Side-chain recognition between a minibinder and a diguanylate cyclase

The target is a diguanylate cyclase from Gammaproteobacteria, a type of enzyme that makes the bacterial messenger cyclic di-GMP.

Target sequence: MIACACSDQDWGPHTNMSTTEHSPSTATGSQTELEFLRLRVKELEKEIKSLNELVRTDGLTGLYNQRYFREALHRECERTQRSGDDFCLVLVDLDHFKKVNDHWGHEAGNIALKRTAKLIRATIRPTDLPCRYGGEEFAILLPGTPLMISVQVAERIRSTIAGAVIVIDDKTLTLTASFGVCAFQRNSTLSQDQLVETADKQLYQAKREGRNRVCYEPAKSHTRQQVSQSEKDMLSDLFGNKSD

Starting binder, 75 residues: NREAAELRRIFRAQLEEVLERVDRGEISVAGLIVFVEDRIREIIEILPRFRRRVEPFRRFARRVGFRVRFPGDDQ

Backbone model:
């Protein structure tokens, strides 16, 4: 039987020697340290804010990035629950964008993305929130905007993109986009992710129906969306050659 | 104004095709609204009094859930 005599007297020290002196009477010393820490917290908060601003937008398009958009979406869900004013989410995907990159190169794809972003920006109101949500995907938040008005906005964006000619080094290309729209209403039980999923299902439907179109949830019945013959006649007469 | 009359003639012809495509489901009612709205704006830019003729279109737009605004509308 061997007794193990371990010496804990290694000169790692077995004395913690730091007897740090308290300053027993100086509230001024503690106040100065508190002031230093308060200034340091302010500096860090300023740096955090500055870094957050640097990561709010997509560097290529200047639109908001996905992270900022999700924060804004959360705030709008809360606002609608409180105020009762609907908002809408629009998801956008450029049709056949891979072909643009494959045939024209990645710089052409970047030009197409920048152009698309400008067209979206030019169509929406200053209070609307446009975002580059993914590589060829965009999202638009339409605060205080009911579903059918949001569908009208999406259709205007679709038409503007479809009619635009994109110039790249003396060559031209055209492209289209597909859109999915959904509304968020007071007392909705949908989570933020479920709302995005709903809009994404409509975007998927737009692609399946032939692209270059807007799909939305909830959809109005077909009978409400039919154009009557009297309405067709009114539209034709509107452009008629009668003297004003 | 002959320029406005020519635009109206052209837009009427285009409208007939658009309406057929709406019936076939190729163009949505939202697309029809945007088409007509844009054409009215073009006419108003060269014939502002054309704004007097747009109320039936506004009524149609409201029925299907849309709002339209034109130059010269009250702000």
């Amino acid at each position: 039987m061997i007794a193990c005599a371990c010496s804990d007297q290694d000169w790692g020290p077995h004395t913690n020697m730091s007897t740090t002196e308290h300053s027993p009477s100086t509230a001024t010393g503690s106040q100065t340290e508190l002031e230093f820490l308060r200034l340091r917290v302010k500096e860090l908060e300023k740096e955090i804010k500055s870094l957050n601003e640097l990561v709010r937008t997509d560097g290529l398009t200047g639109l908001y990035n996905q992270r900022y958009f999700r924060e804004a979406l959360h705030r709008e869900c809360e606002r609608t629950q409180r105020s009762g004013d609907d908002f809408c989410l629009v998801l956008v995907d450029l049709d056949h964008f891979k072909k643009v990159n494959d045939h024209w190169g990645h710089e052409a794809g970047n030009i197409a993305l920048k152009r698309t972003a400008k067209l979206i920006r030019a169509t929406i109101r200053p209070t609307d929130l446009p975002c580059r949500y993914g590589g060829e995907e965009f999202a638009i938040l339409l605060p205080g905007t009911p579903l059918m008005i949001s569908v009208q906005v999406a259709e205007r964006i679709r038409s503007t993109i479809a009619g635009a000619v994109i110039v790249i080094d003396d060559k031209t290309l055209t492209l289209t986009a597909s859109f999915g729209v959904c509304a968020f209403q007071r007392n909705s039980t949908l989570s933020q992710d479920q709302l995005v999923e709903t809009a994404d299902k409509q975007l998927y439907q737009a692609k399946r129906e032939g692209r270059n179109r807007v799909c939305y949830e909830p959809a109005k019945s077909h009978t409400r969306q039919q154009v009557s013959q009297s309405e067709k006649d009114m539209l034709s007469d509107l452009f008629g050659n009668k003297s004003d | 104004n002959r320029e406005a009359a020519e635009l109206r003639r052209i837009f009427r012809a285009q409208l007939e095709e658009v309406l057929e495509r709406v019936d076939r489901g190729e163009i949505s009612v939202a697309g029809l609204i945007v088409f007509v709205e844009d054409r009215i704006r073009e006419i108003i830019e060269i014939l502002p009094r054309f704004r007097r003729r747009v109320e039936p279109f506004r009524r149609f737009a409201r029925r299907v859930g849309f709002r339209v605004r034109f130059p010269g509308d009250d702000q």

The site has two main parts: a target helix bearing M148, Q152 and R156, and a C-terminal stretch running from a loop at Q225 into a helix bearing L235, L238 and F239. All structures and binding effects described here are computed, and none is measured. Each mutant is compared with the parent sequence, the best design up to that point. Mutations always refer to the binder.

1. A5R+D38E+F66L alters A5, which grazes target N241; D38, salt-bridged to target R156; and loop residue F66, which rests on target M148, V151 and Q152. What the combination produces is much tighter predicted binding, and it becomes the parent sequence. R5 still only grazes N241, the longer E38 hydrogen-bonds to target S159, and L66 lies against M148, I149 and Q152. Leucine may fit this patch better than a rigid ring, but no mutation can be credited alone.

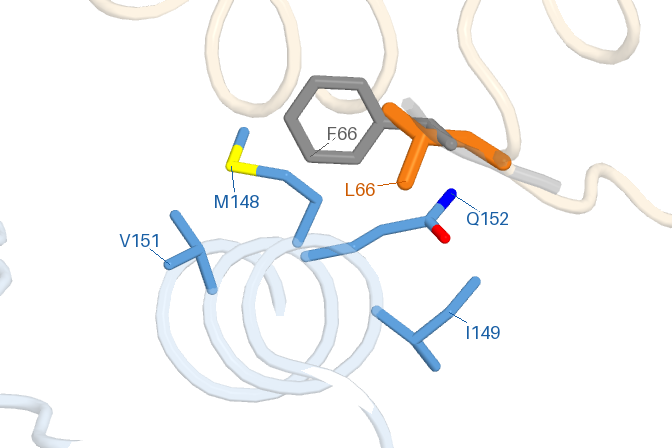
F66L beside target M148, I149, V151 and Q152, with the old side chain gray, the new one orange and target residues blue. Throughout, dashed lines are the polar contacts of just the one model drawn; a bond that most other predictions lack is treated as absent in the text.

2. R53K exchanges a helix 3 arginine that lightly brushes target D237 and L238. If it is introduced, binding is predicted to stay about the same, so the parent sequence stands. Lysine keeps the charge and still brushes L238, which suggests that either base serves here.

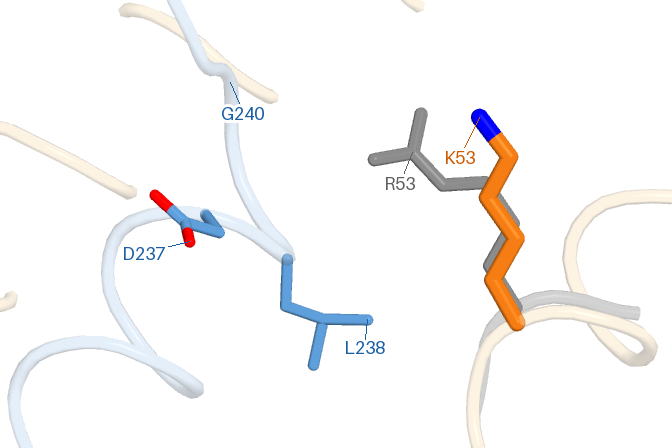
R53K with target D237, L238 and G240.

3. I40L changes a helix 2 residue lying against target L238 and F239. Here is what it does in the model: it leaves affinity essentially unchanged, and is not kept. L40 retains F239 but gives up L238, as does binder F50. A similar hydrophobic volume against the aromatic ring apparently suffices.

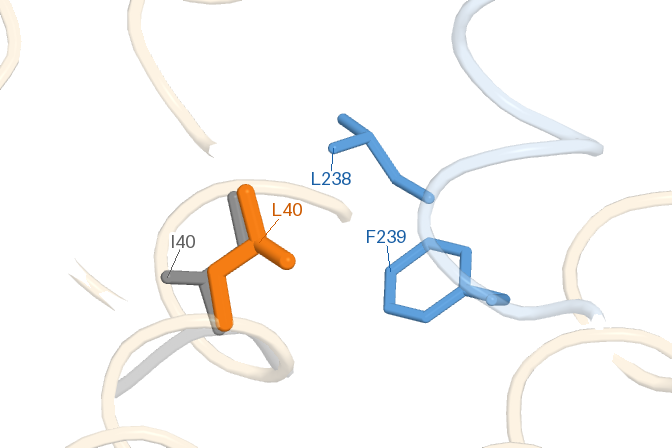
I40L with target L238 and F239.

4. L32A shortens a helix 2 leucine that touches target V227 and L235. The result is much weaker predicted binding, and L32 stays. Alanine makes no lasting target contact. The missing carbons probably leave a hydrophobic gap, at the interface or among the binder's own helices.

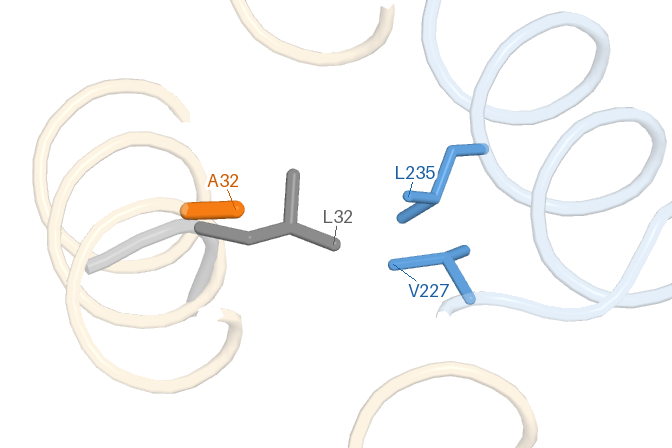
L32A with target V227 and L235.

5. L15M+E37D+R53K+F60L involves L15, on target L235 and F239; E37, paired with target R156; the lightly engaged R53; and F60, on target V227, E231 and M234. With these mutations, binding is expected to weaken greatly, and the set is dropped. M15 and D37 keep their partners, K53 hydrogen-bonds to the target S243 backbone, and L60 trades V227 for L235. Since R53K is neutral alone, the other three are likelier causes, though the largely preserved contacts do not say which.

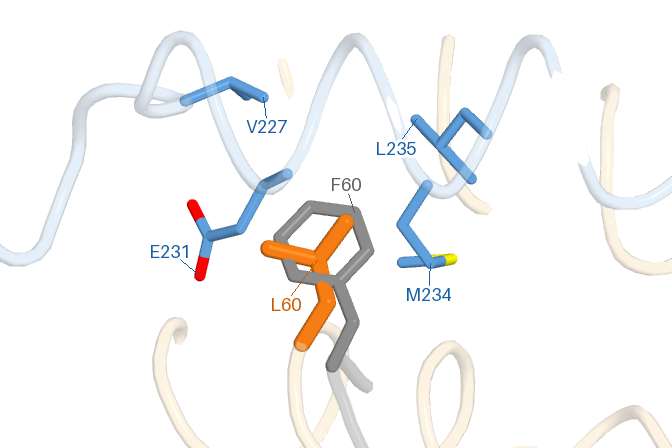
F60L with target V227, E231, M234 and L235.

6. P56I replaces a helix 3 proline that sits on target M234. It leaves computed affinity about where it was, and the parent sequence is retained. Isoleucine also covers M234, so either nonpolar shape seems acceptable. Binder L32 loses both its target contacts without evident cost, hinting that its value lies partly within the binder.

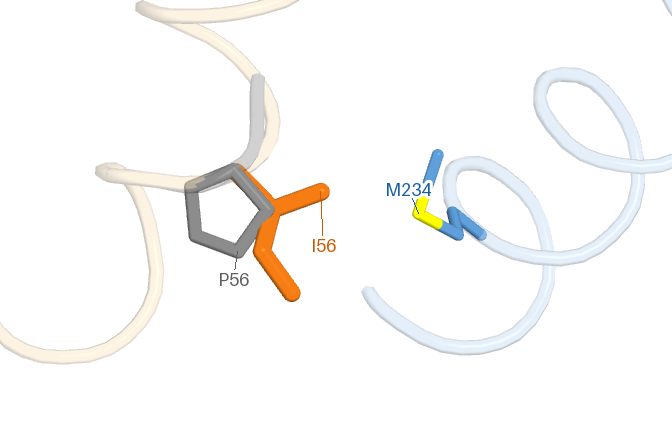
P56I with target M234.

7. G31L adds a side chain where helix 2 just grazes target E155. What it produces is far weaker predicted binding, so glycine remains. L31 presses on E155, and binder L32 loses target V227. A bulky hydrocarbon beside a carboxylate may hinder both its hydration and the close approach of the helices.

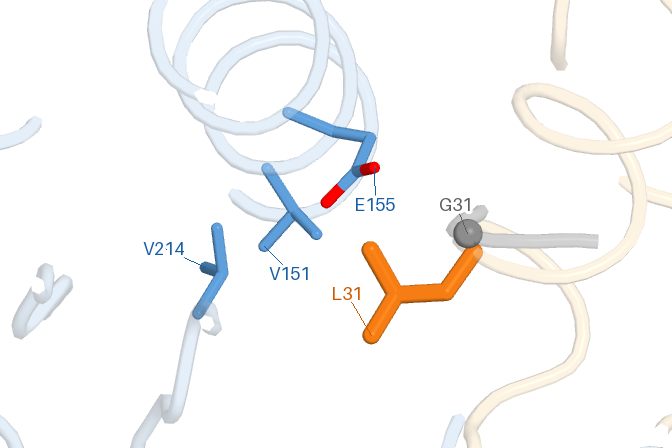
G31L with target V151, E155 and V214.

8. R8M+R12Y+L19E+V36K changes four contacts with the target's C-terminal helix. Both arginines lie on F239, R8 also hydrogen-bonds to the G240 backbone, L19 touches K232, and V36 touches L235 and F239. If these mutations are introduced, predicted binding falls sharply, and they are discarded. No reliable bound arrangement emerges. Burying the charge of K36 against hydrophobic residues is one plausible cause.

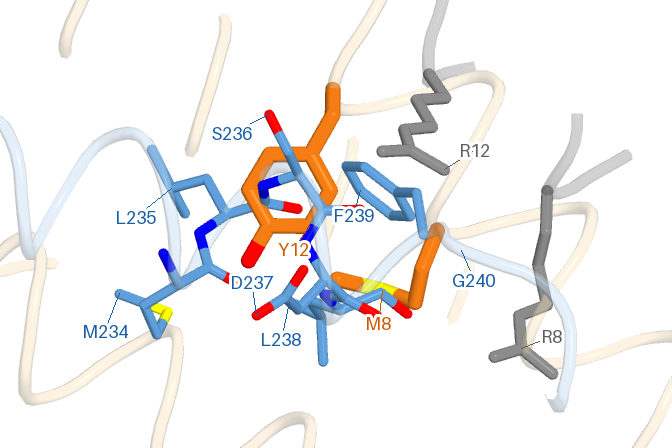
R8M and R12Y, laid onto the parent sequence's pose, with target M234 through G240.

9. R8H+L19K+F50L+R67N again alters R8 and L19, along with F50, on target L238, and loop residue R67, which touches target I149 and hydrogen-bonds through the backbone to Q152 and R156. The set lowers modelled affinity greatly and is not kept. The complex is too uncertain to assign contacts, although K19 could face repulsion from target K232.

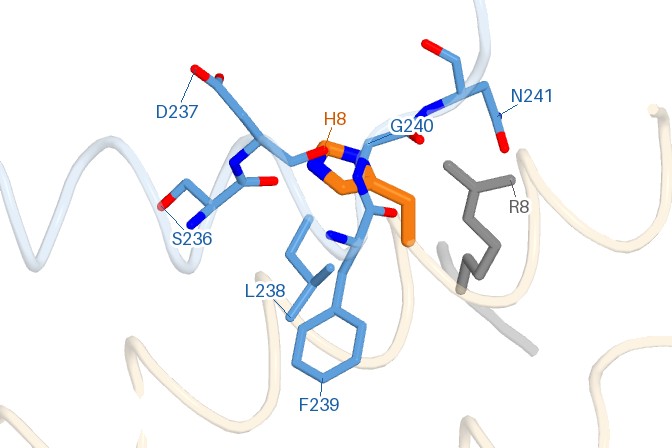
R8H, laid onto the parent sequence's pose, with target S236 through N241.

10. R8Y+S28R+V64T replaces R8, at target F239 and G240; loop residue S28, which skims target V151, E155 and Y216; and V64, on target Q225. The outcome is much weaker predicted binding, leaving the parent sequence in place. R28 gains a salt bridge to target E209 and T64 keeps Q225, while Y8 touches F239 without the G240 hydrogen bond. All three replacements of R8 accompany large losses, suggesting a need for arginine's long, hydrogen-bonding side chain, but none is tested alone.

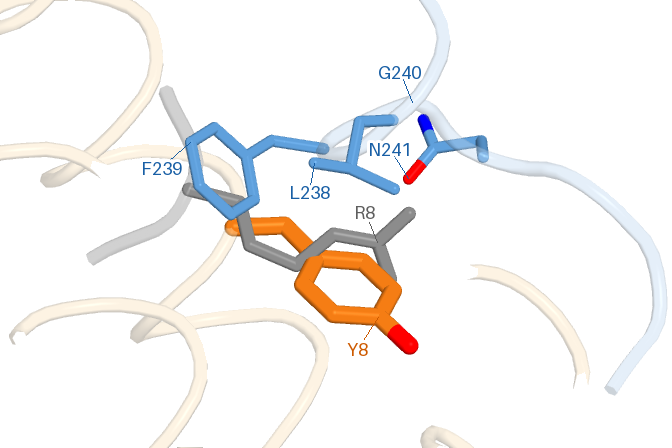
R8Y with target L238, F239, G240 and N241.

11. I27V+I33V+E38L+R67T changes I27, which has no stable target contact; I33, which skims target Q152; E38, bonded to target S159; and R67, at target I149, Q152 and R156. With this set, binding is predicted to weaken, and it is left behind. The valines alter little at the interface. L38 cannot hydrogen-bond to S159, and T67 keeps only the Q152 backbone bond. These losses may outweigh the removal of R67's charge from near target R125.

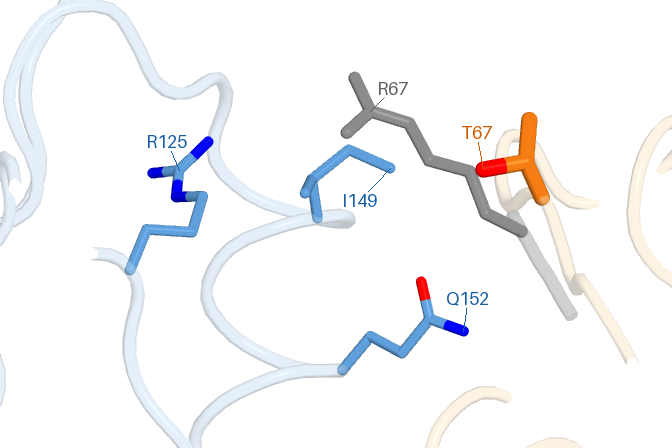
R67T with target R125, I149 and Q152.

12. R12T+F50I+L66N+R67K alters R12 on target F239, F50 on target L238, and the two loop residues covering the region around target I149. It cuts computed affinity steeply and is dropped. The model finds no dependable placement for the binder. Smaller or more polar side chains may loosen both parts of the site at once.

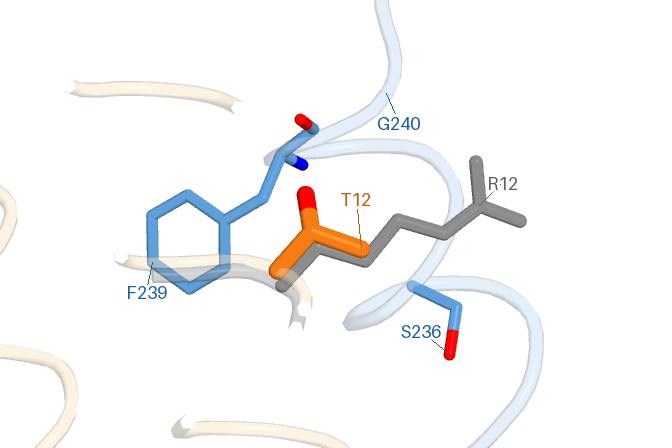
R12T, laid onto the parent sequence's pose, with target S236, F239 and G240.

13. E37G removes the helix 2 carboxylate that pairs with target R156. What it produces is far weaker predicted binding, so E37 stays. Glycine holds no steady target contact. The lost salt bridge is a likely cause, and glycine's flexibility may also destabilize the helix. Mutant 5 keeps the bridge with aspartate and still fares poorly, so charge alone may not suffice.

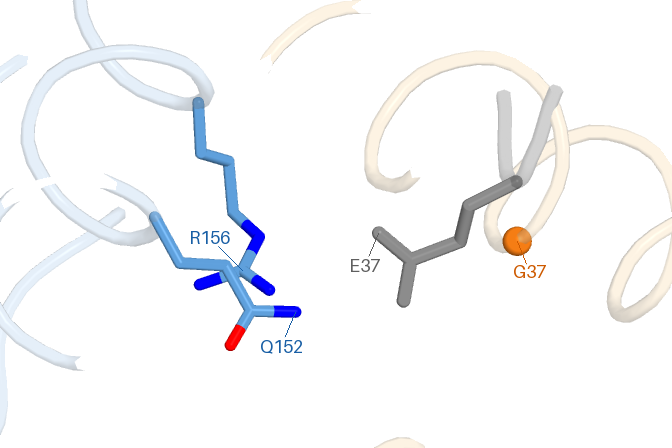
E37G with target Q152 and R156.

14. R12V+A30Y+I43V changes R12 and I43, both on target F239, and A30, on target V151 and Q152. If they are introduced, binding is expected to decline greatly, and none is carried forward. Y30 contacts target M148 and Y216 instead. V12 keeps F239, but V43 and binder R8 and L15 lose it. An oversized ring at position 30 and poorer coverage of F239 could both contribute.

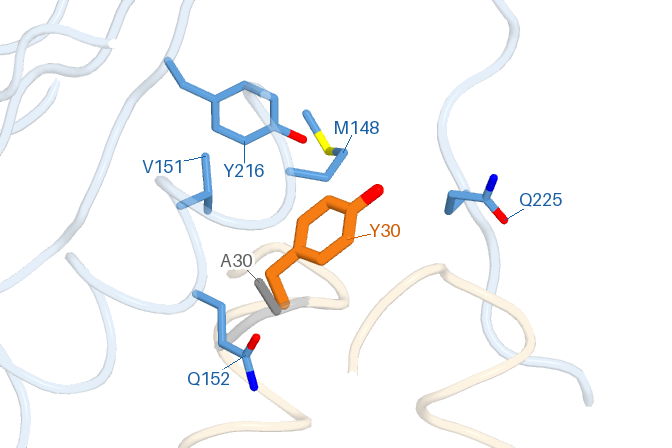
A30Y with target M148, V151, Q152, Y216 and Q225.

15. A30P replaces the same alanine, near the start of helix 2 and against target V151 and Q152. It raises predicted affinity and becomes the parent sequence. Proline retains both contacts and adds target M148. Its compact ring probably fills space that alanine leaves open, and proline is well tolerated in a helix's first turn.

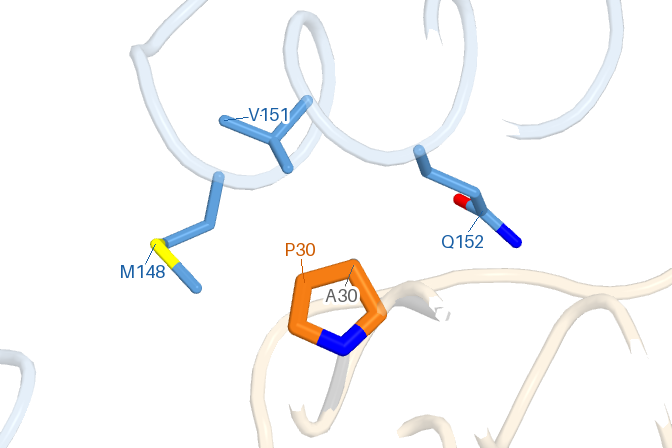
A30P with target M148, V151 and Q152.

16. E16L+E20A+I33V+V64T changes two helix 1 glutamates without stable target contacts; I33, which skims target Q152; and V64, backbone-bonded to target Q225. The result is tighter predicted binding, and all four are kept. L16 brushes target S236, A20 remains out of contact, V33 still skims Q152, and T64 adds packing against Q225 to the existing bond. These small changes do not clearly explain the gain. I33V and V64T also occur in mutants predicted to bind more weakly, so neither guarantees improvement.

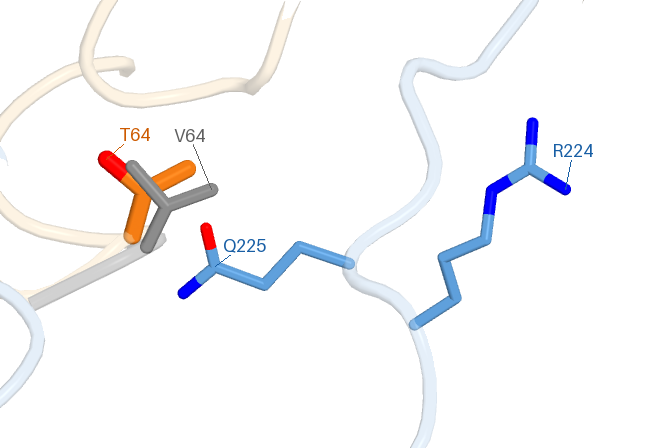
V64T with target R224 and Q225.

Mutant 16 is the best design overall, carrying A5R+E16L+E20A+A30P+I33V+D38E+V64T+F66L. It has a confidently modelled interface and is predicted to bind far better than the starting binder.

Final sequence: NREARELRRIFRAQLLEVLARVDRGEISVPGLVVFVEERIREIIEILPRFRRRVEPFRRFARRTGLRVRFPGDDQ

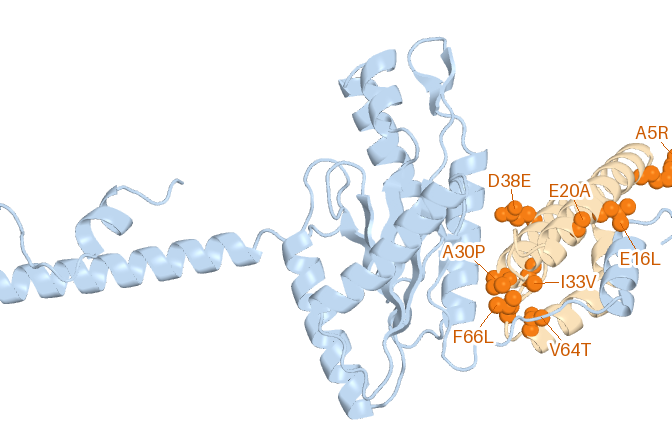
The whole final complex, with the target pale blue, the binder pale orange and side chains that differ from the start as orange spheres.

The predictions favor broad hydrophobic coverage of target L235, L238 and F239, supplied by binder F11, L15, V36, I40, I43, F50 and F57, with F60 on target V227 and M234. They favor retaining arginines at binder positions 8 and 12 beside target F239, and at 67 beside target I149, although that evidence comes only from combined mutations. Against the other target helix, the preferred binder has a compact proline at 30 and leucine at 66 near target M148, with glutamates at 37 and 38 for target R156 and S159. Binder positions 40, 53 and 56 tolerate the substitutions tested singly. The predictions most clearly disfavor shrinking binder L32, adding bulk at G31 and stripping away the E37 side chain. Less certainly, they warn against a large ring at position 30 or a charge at position 36.